# Side-chain swaps in a nanobody against a DUF2267 protein

A tryptophan on a helix is the landmark of this site on the target, a DUF2267 domain-containing protein from Hyphomicrobiales. Nothing here is measured at the bench: every structure and every effect on binding is a model's prediction.

Target sequence: MSASDDLNYALQATQNWVSDLAWRLSWHDRERVFHTLIATLHALRDCLDCNEAVYIGAKMPALLRGLYYEGWHPGRPKARNRTSFLDRVHEGVRRDPAVDSEEIARCVLSQLADRFSAVEIEEAKAATSSVLHDLWPA

Starting nanobody: EVQLVESGGGLVQPGRSLTLSCAASGFTFSPAKMGWYRQAPGKQRELVAAIKRSRASIADSVKGRFTISRDNAKNSIYLQMNSLRPEDTALYYCAAELRRGRRSKTYWGQGTQVTVSS

Here is the predicted structure of the unmutated complex.
Amino acid sequence: MSASDDLNYALQATQNWVSDLAWRLSWHDRERVFHTLIATLHALRDCLDCNEAVYIGAKMPALLRGLYYEGWHPGRPKARNRTSFLDRVHEGVRRDPAVDSEEIARCVLSQLADRFSAVEIEEAKAATSSVLHDLWPA
Amino acid sequence: EVQLVESGGGLVQPGRSLTLSCAASGFTFSPAKMGWYRQAPGKQRELVAAIKRSRASIADSVKGRFTISRDNAKNSIYLQMNSLRPEDTALYYCAAELRRGRRSKTYWGQGTQVTVSS
């Protein structure tokens, strides 16, 4: 497999995530979906401790995981609570009052949950319960 | 087994109308989220319309021209496409999201071709 084929595969996997989120949200503007996904992943990354953030990132395709890590300051403590996380998600959609940041968070976490085994999702729920407890899919 | 069978595609002139149908089987139809995607050559697959129960969404690029509807008695969804344009040319796919325990899975049809050309 050529380097060009590998790069195309990485792009395709990221584009499939964008399309999947568009479906989950019933949104039709792919640019907005992409930016919302990235902003939500950044909000997630920044509201978890380093080990939790790395664990979650391991479930992403490589290009998307790179975008998830971009600009990250993992040694800097942040407020680790549900309200702060959802406020960051809402800021990522420019505080559009027509948009439900909780729904966005649930849809993105649902995408991640589909990459976990049954055991892994229970571990993720337990490890992130202080921030994400009720936002993971049931 | 889940099956989604699209029909109603074809070659039409700009400004004309088509109705796409998707017949579904192998699952409990009425609670399922259903939708239409399209993919033109060299382009990304795009969500055109979605419907869950009575709630529908439609892409801005086709708003006012396309309408999604659902008939639970026939286990079918439809896409009414009016005022067709050459940029609507694409392979149109039916999609269904089903709950599988605590998770959801999306199933796809094989697609039906719509070509809008003089």

Numbering is sequential along each chain, not by an antibody scheme. At the start, binder residues K33, Y37, L47, A95, E97 and T106 surround that tryptophan, target W23. CDR2 meets target H28, and CDR3 reaches target D114 and the chain's end. Swaps always refer to the binder. Each variant is built on the best design so far, and its swaps carry forward only if it does better.

1. R103→N replaces a CDR3 arginine that hydrogen-bonds to the backbone of target A113, D114 and F116. The predicted call is reduced binding. The model finds no reliable placement for the variant. Asparagine is shorter and uncharged, so it probably cannot serve those backbone carbonyls as arginine does.

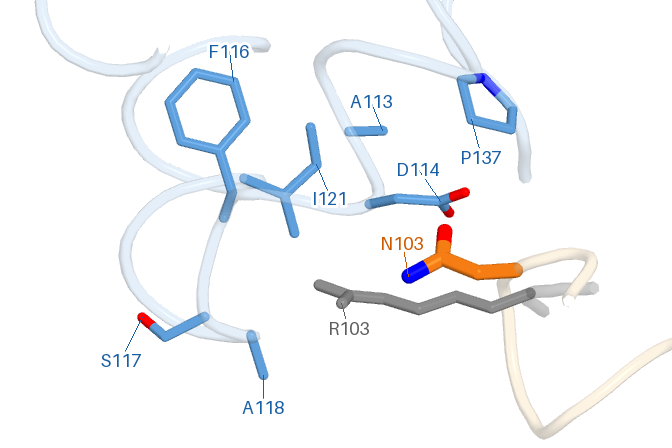
R103→N is shown near target A113, D114 and F116, with the old side chain gray, the new one orange and target residues blue. Each close-up shows one of several predicted models, with close polar atoms joined by dashes; only those that persist from model to model count as bonds in the text.

2. A56→T/R102→V/R103→K changes a CDR2 alanine with no lasting contact, an arginine resting on target A138, and the backbone-binding arginine. The predicted affinity exceeds that of the starting design, so all three swaps stay. T56 still has no steady partner, while V102 lies against target P137 and A138. K103 bonds to the backbone of target D114 and F116, and binder S104 gains hydrogen bonds to target D114. The loop may sit better as a whole, though no single swap can be credited.

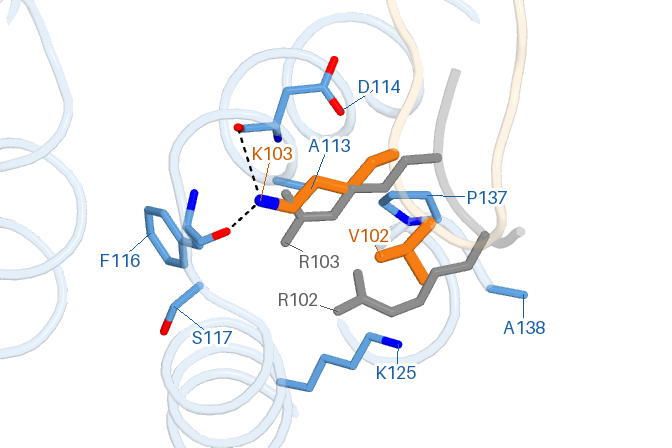
R103→K and R102→V appear with target D114, F116, P137 and A138.

3. K33→L/R99→L/S104→Q alters a CDR1 lysine that lies on target W23 and hydrogen-bonds to target S26 and the W23 and R24 backbone. In CDR3, R99 sits near the like-charged target R24, and S104 bonds to target D114. Modelled binding shows a large loss relative to the best design so far. No dependable pose emerges. Leucine cannot make the lysine's hydrogen bonds, which may outweigh any relief of charge repulsion.

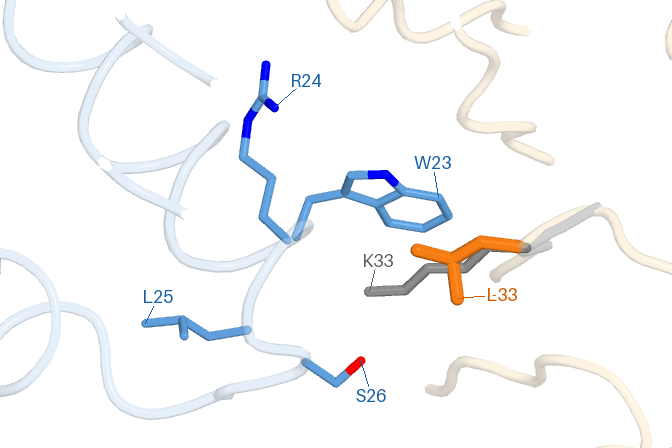
K33→L is laid onto the earlier pose beside target W23, R24 and S26.

4. T106→V changes a CDR3 threonine that now only grazes target W23. The prediction is enhanced binding, and the swap is kept. V106 presses against the tryptophan. Trading a hydroxyl for a methyl group plausibly improves nonpolar contact with the ring, at least among the present neighbours.

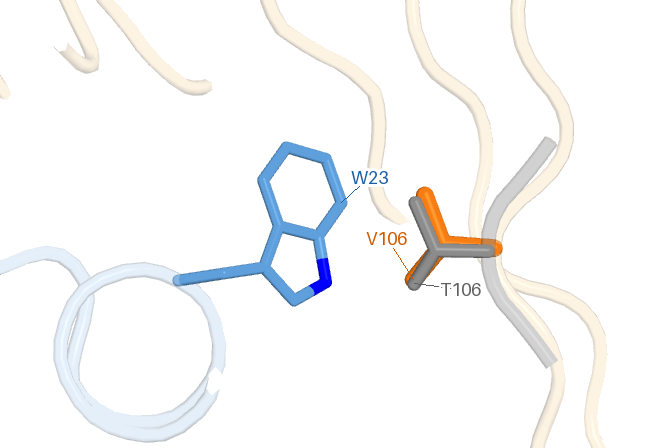
T106→V is shown with target W23.

5. R99→Y/S104→N/V106→K replaces an arginine with no steady partner, a serine whose backbone bonds to target D114, and the valine on target W23. The computed affinity trails far behind that of the best design so far. The binder docks differently, with K106 forming a salt bridge to target D114 but lying near the positive target R24. N104 skims target P137 and A138, and Y99 stays free. A new salt bridge apparently cannot make up for the disturbed fit.

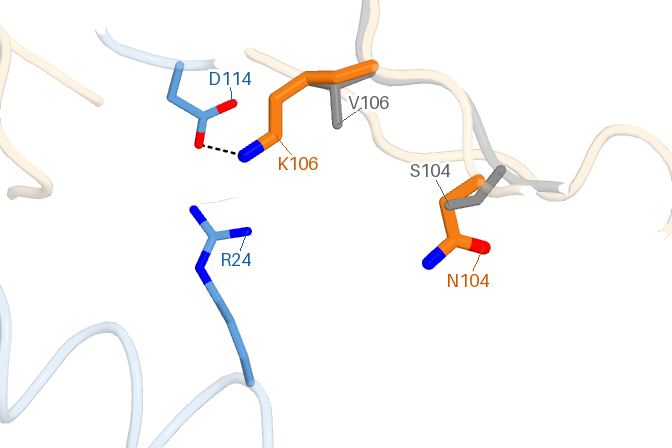
V106→K and S104→N appear with target R24 and D114, the old binder laid onto the new pose.

6. K33→W/I58→H/K103→H changes the lysine on target W23, a CDR2 isoleucine whose backbone bonds to target H28, and the lysine at target D114 and F116. For binding, the modelled result is a heavy loss. The complex is too uncertain to read contacts from. Rigid rings are probably poor substitutes for two flexible lysines that reach the target's backbone.

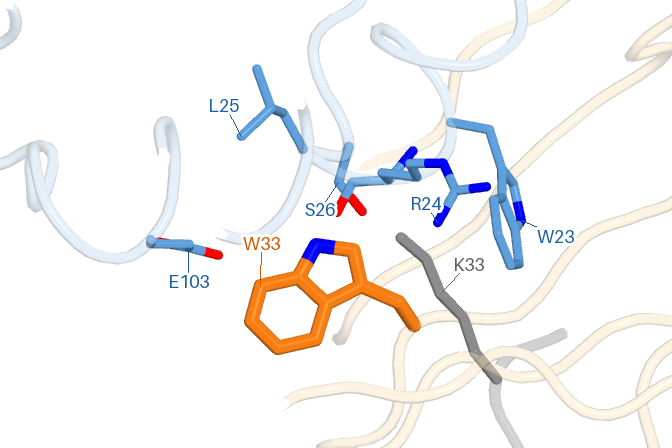
K33→W is shown near target W23, R24, S26 and E103.

7. A50→L/I58→H/S104→Y alters a CDR2 alanine that brushes target S26, plus two residues whose backbones bond to target H28 and D114, respectively. The predicted call is sharply reduced binding. The model cannot place the binder with confidence. Leucine and tyrosine add bulk where small residues sit close to the target, so crowding is a reasonable guess.

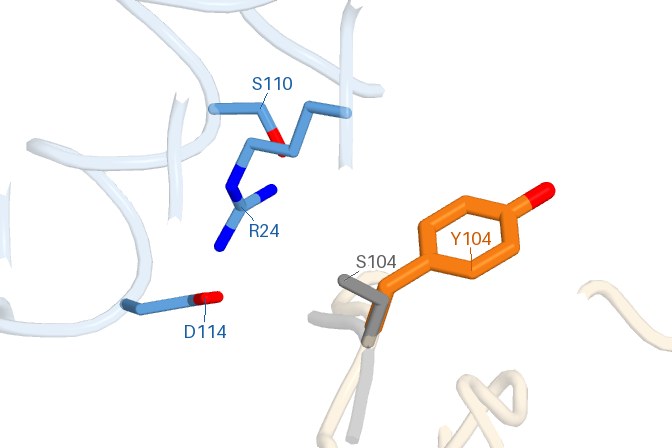
S104→Y appears with target R24, S110 and D114.

8. E97→I/R99→H/K103→V replaces a CDR3 glutamate that touches and hydrogen-bonds to target W23, the unengaged R99, and the lysine at target D114 and F116. The expected affinity falls far below that of the best design so far. In an altered pose, I97 contacts target W23 and R24, V103 meets target R106, and H99 has no steady partner. Losing the lysine's hold on the target backbone may let the loop move.

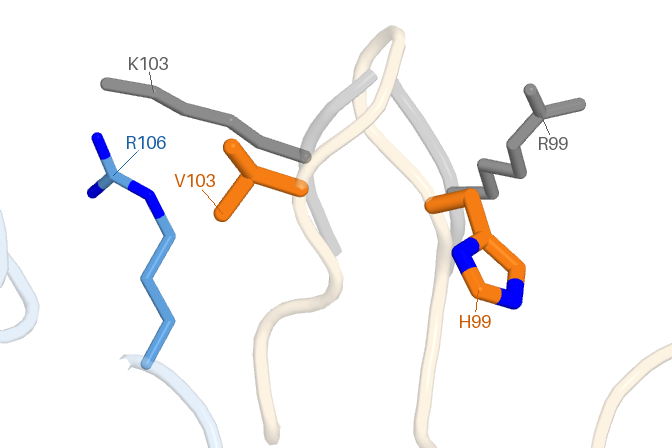
K103→V and R99→H appear with target R106, the old binder laid onto the new pose.

9. K33→Q/V102→A/K103→R changes both backbone-binding lysines and the valine against target P137 and A138. Computed binding shows a large loss relative to the best design so far. No trustworthy pose is found. Because the starting design docks with R103, suspicion leans toward the lost charge at binder position 33 or the reduced packing at 102, though neither is tested alone.

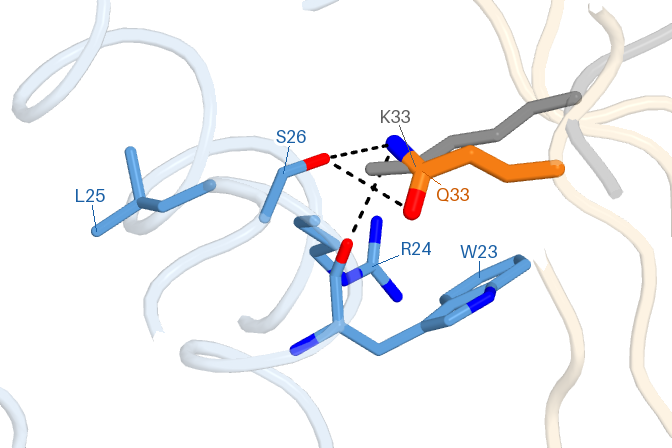
K33→Q is shown beside target W23, R24 and S26.

10. I58→N/A96→M/V102→W alters the isoleucine bonded through its backbone to target H28, a CDR3 alanine grazing target W23, and the valine on target P137 and A138. The model calls this a reduction in binding. W102 spreads over target A113, S117, A118, I121 and P137. However, N58 hardly reaches target H28, M96 has no steady contact, and binder E97 loses its hydrogen bond to target W23. Extra contact at the edge seems not to repay losses at the centre.

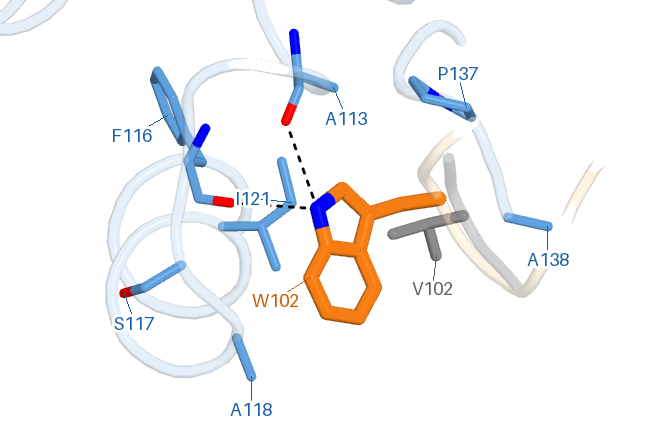
V102→W appears with target A113, S117, A118, I121 and P137.

11. I58→V/E97→L/V106→T changes the same isoleucine at target H28, along with the glutamate and valine that both lie on target W23. The predicted affinity far exceeds that of the best design so far, and all three swaps carry forward. L97 rests against target W23 and R24, while T106 both touches W23 and hydrogen-bonds to it. Contact with target H28 thins at binder V58 and S57. Positions 97 and 106 appear to trade roles, with leucine supplying nonpolar surface and threonine taking over the hydrogen bond. That could explain why valine helps beside E97 while threonine suits this combination.

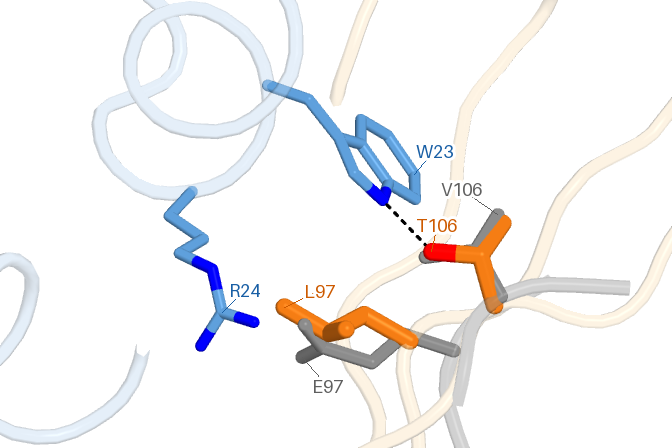
E97→L and V106→T are shown with target W23 and R24.

12. G35→D/A95→R/L97→I alters three neighbours of target W23. G35 in CDR1 brushes it, while A95 and L97 in CDR3 lie against it. The predicted call is much weaker binding. The model settles on no clear arrangement. Placing larger, charged side chains at two small positions probably spoils the pocket around the ring.

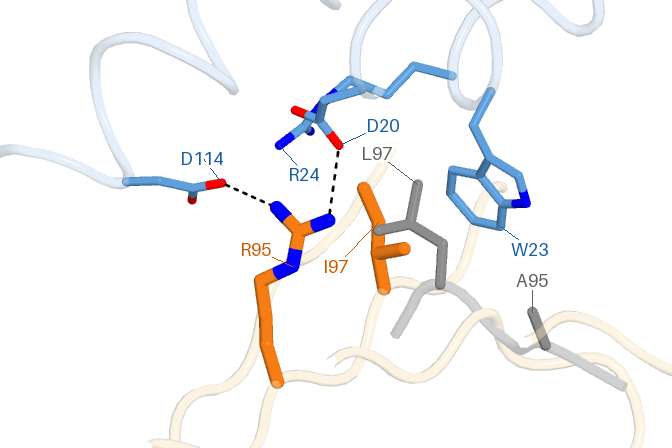
L97→I and A95→R appear with target D20, W23, R24 and D114.

13. G35→Q/A96→G/T106→V replaces two residues in slight contact with target W23 and the threonine bonded to it. The modelled affinity trails that of the best design so far by a wide margin. The docking is unresolved. Although T106→V helps in variant 4, here it removes a hydrogen bond that E97 is no longer present to supply. Glutamine may also crowd the ring, and glycine may loosen CDR3.

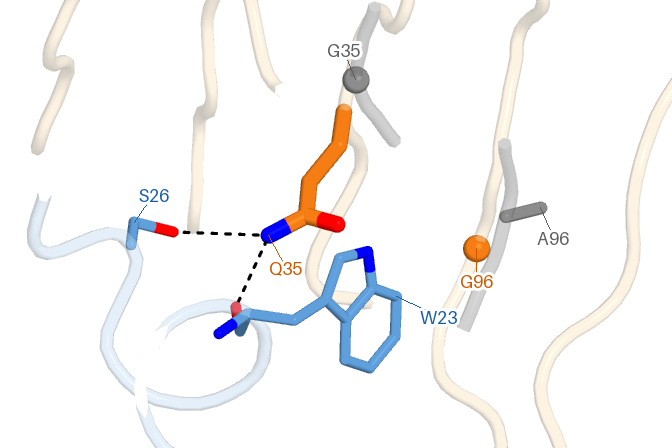
G35→Q and A96→G are shown near target W23 and S26.

14. G35→F/R55→Y/A96→L changes the same two light contacts with target W23 and a CDR2 arginine that forms a salt bridge with target E103. The predicted result for binding is a loss. The pose shifts, leaving F35 against target W23, Y55 just touching that ring, and L96 without a steady partner. The lost salt bridge and the added bulk could each contribute.

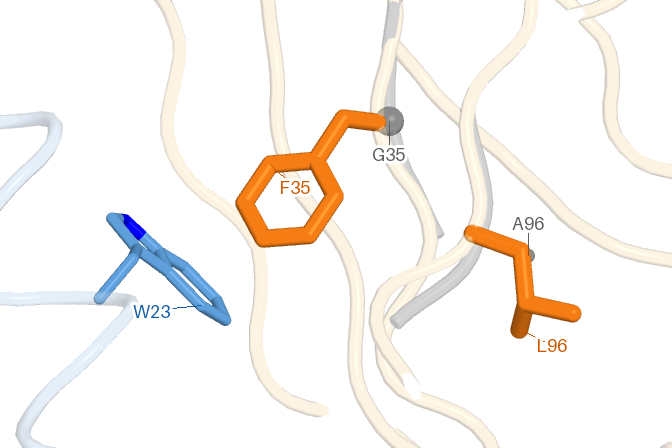
G35→F and A96→L appear with target W23, the old binder laid onto the new pose.

15. S57→N/L97→N/K103→F replaces a CDR2 serine bonded to target H28 and the S26 backbone, the leucine on target W23 and R24, and the lysine at target D114 and F116. The prediction is greatly reduced binding. No convincing complex forms in the model. Asparagine makes position 97 polar and phenylalanine cannot donate the lysine's hydrogen bonds, so several anchors probably weaken together.

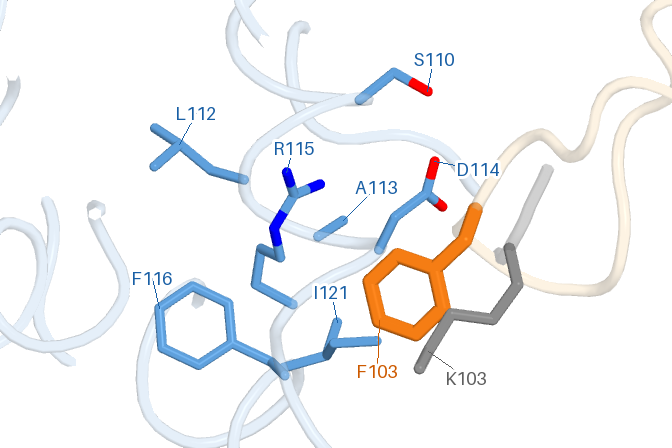
K103→F is laid onto the earlier pose near target A113, D114 and F116.

16. G35→W/A50→Q/S104→K enlarges two residues that skim target W23 and a serine now hydrogen-bonded to target R24 and D114. The computed affinity is far lower than that of the best design so far. In a different pose, W35 bonds to target D20, Q50 bonds to the target S19 backbone, and K104 pairs with target E103. These new contacts may simply reflect a binder pushed out of its seat by larger side chains.

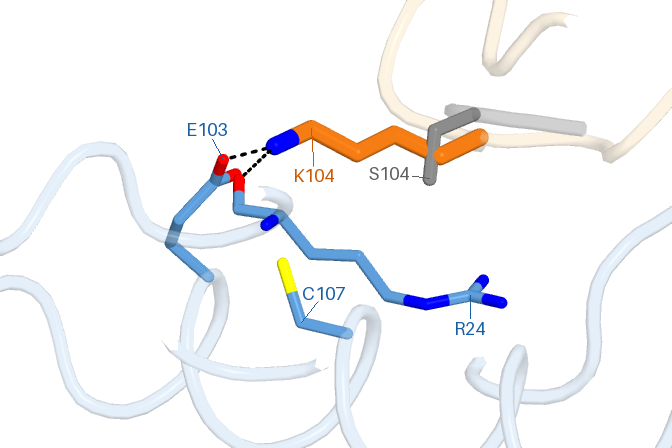
S104→K appears with target R24, E103 and C107, the old binder laid onto the new pose.

17. A95→L/S104→D/T106→P changes two residues lying on target W23 and the serine linking target R24 and D114. Modelled binding suffers a large loss. The binder repositions: L95 still meets target W23, but binder D104 only grazes target R24, and P106 leaves the ring for faint contacts elsewhere. Proline lacks threonine's hydroxyl, and the new aspartate may be repelled by target D114.

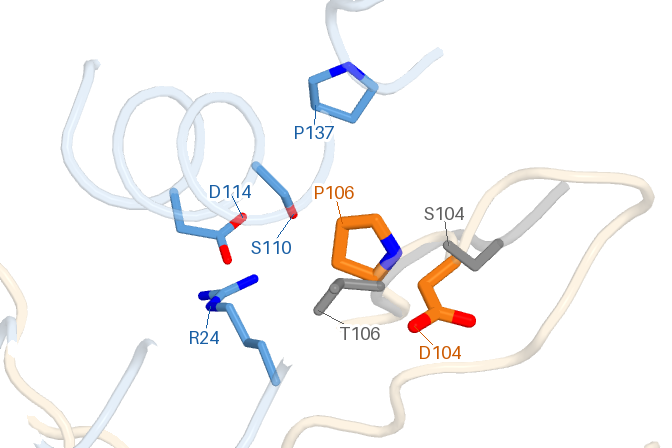
S104→D and T106→P appear with target R24, S110, D114 and P137, the old binder laid onto the new pose.

18. M34→G/S57→D/K103→R alters a CDR1 methionine in marginal contact with target W23, the serine at target S26 and H28, and the lysine at target D114 and F116. The predicted call is a steep drop in binding. With no reliable pose, contacts cannot explain it. This methionine usually points into a nanobody's core, so glycine might unsettle the support for binder K33.

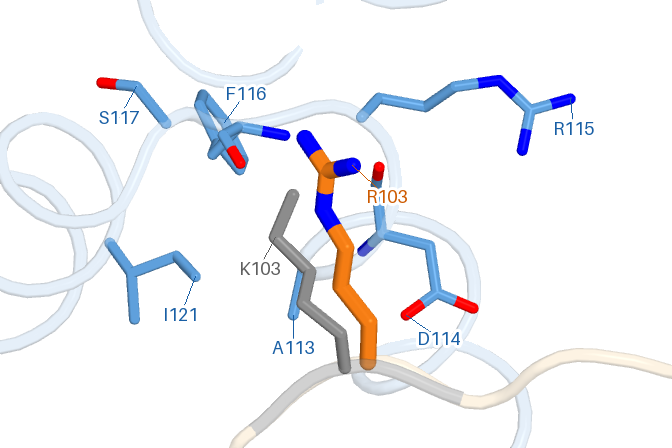
K103→R is laid onto the earlier pose beside target A113, D114 and F116.

The best design overall is variant 11, which has a confidently modelled interface and is predicted to bind far better than the start. Its net swaps are A56→T/I58→V/E97→L/R102→V/R103→K, with position 106 back at threonine.

Final nanobody: EVQLVESGGGLVQPGRSLTLSCAASGFTFSPAKMGWYRQAPGKQRELVAAIKRSRTSVADSVKGRFTISRDNAKNSIYLQMNSLRPEDTALYYCAALLRRGVKSKTYWGQGTQVTVSS

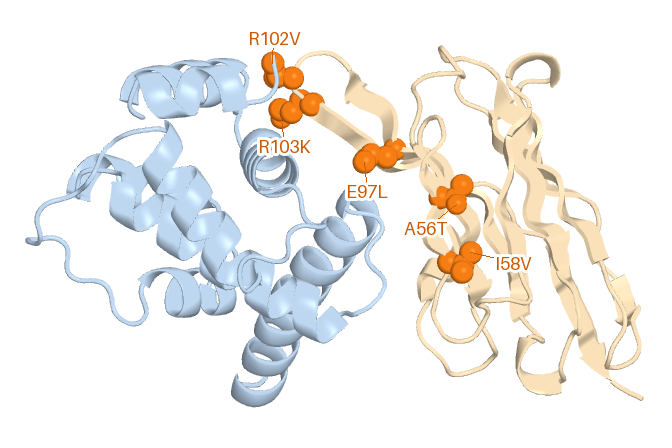
The final complex shows the target in pale blue and the binder in pale orange, with side chains that differ from the start as orange spheres.

The predictions favor a snug pocket around target W23, lined by binder Y37, L47, A95 and L97, with K33 lying on the ring and bonding to the nearby backbone. Binder positions 97 and 106 appear to work best as one nonpolar residue and one hydrogen-bond partner, preferably L97 with T106. Further along CDR3, the model favors a compact nonpolar V102, a long positive K103 reaching the backbone of target D114 and F116, and a small polar S104 between target R24 and D114. In CDR2, R55 pairs with target E103, and S57 bonds to target S26 and H28.

The predictions disfavor replacing binder K33, removing the positive side chain at 103, or enlarging the small residues at 35, 50, 95 and 104. Most of these warnings come from combined swaps, so they are less certain for any one position.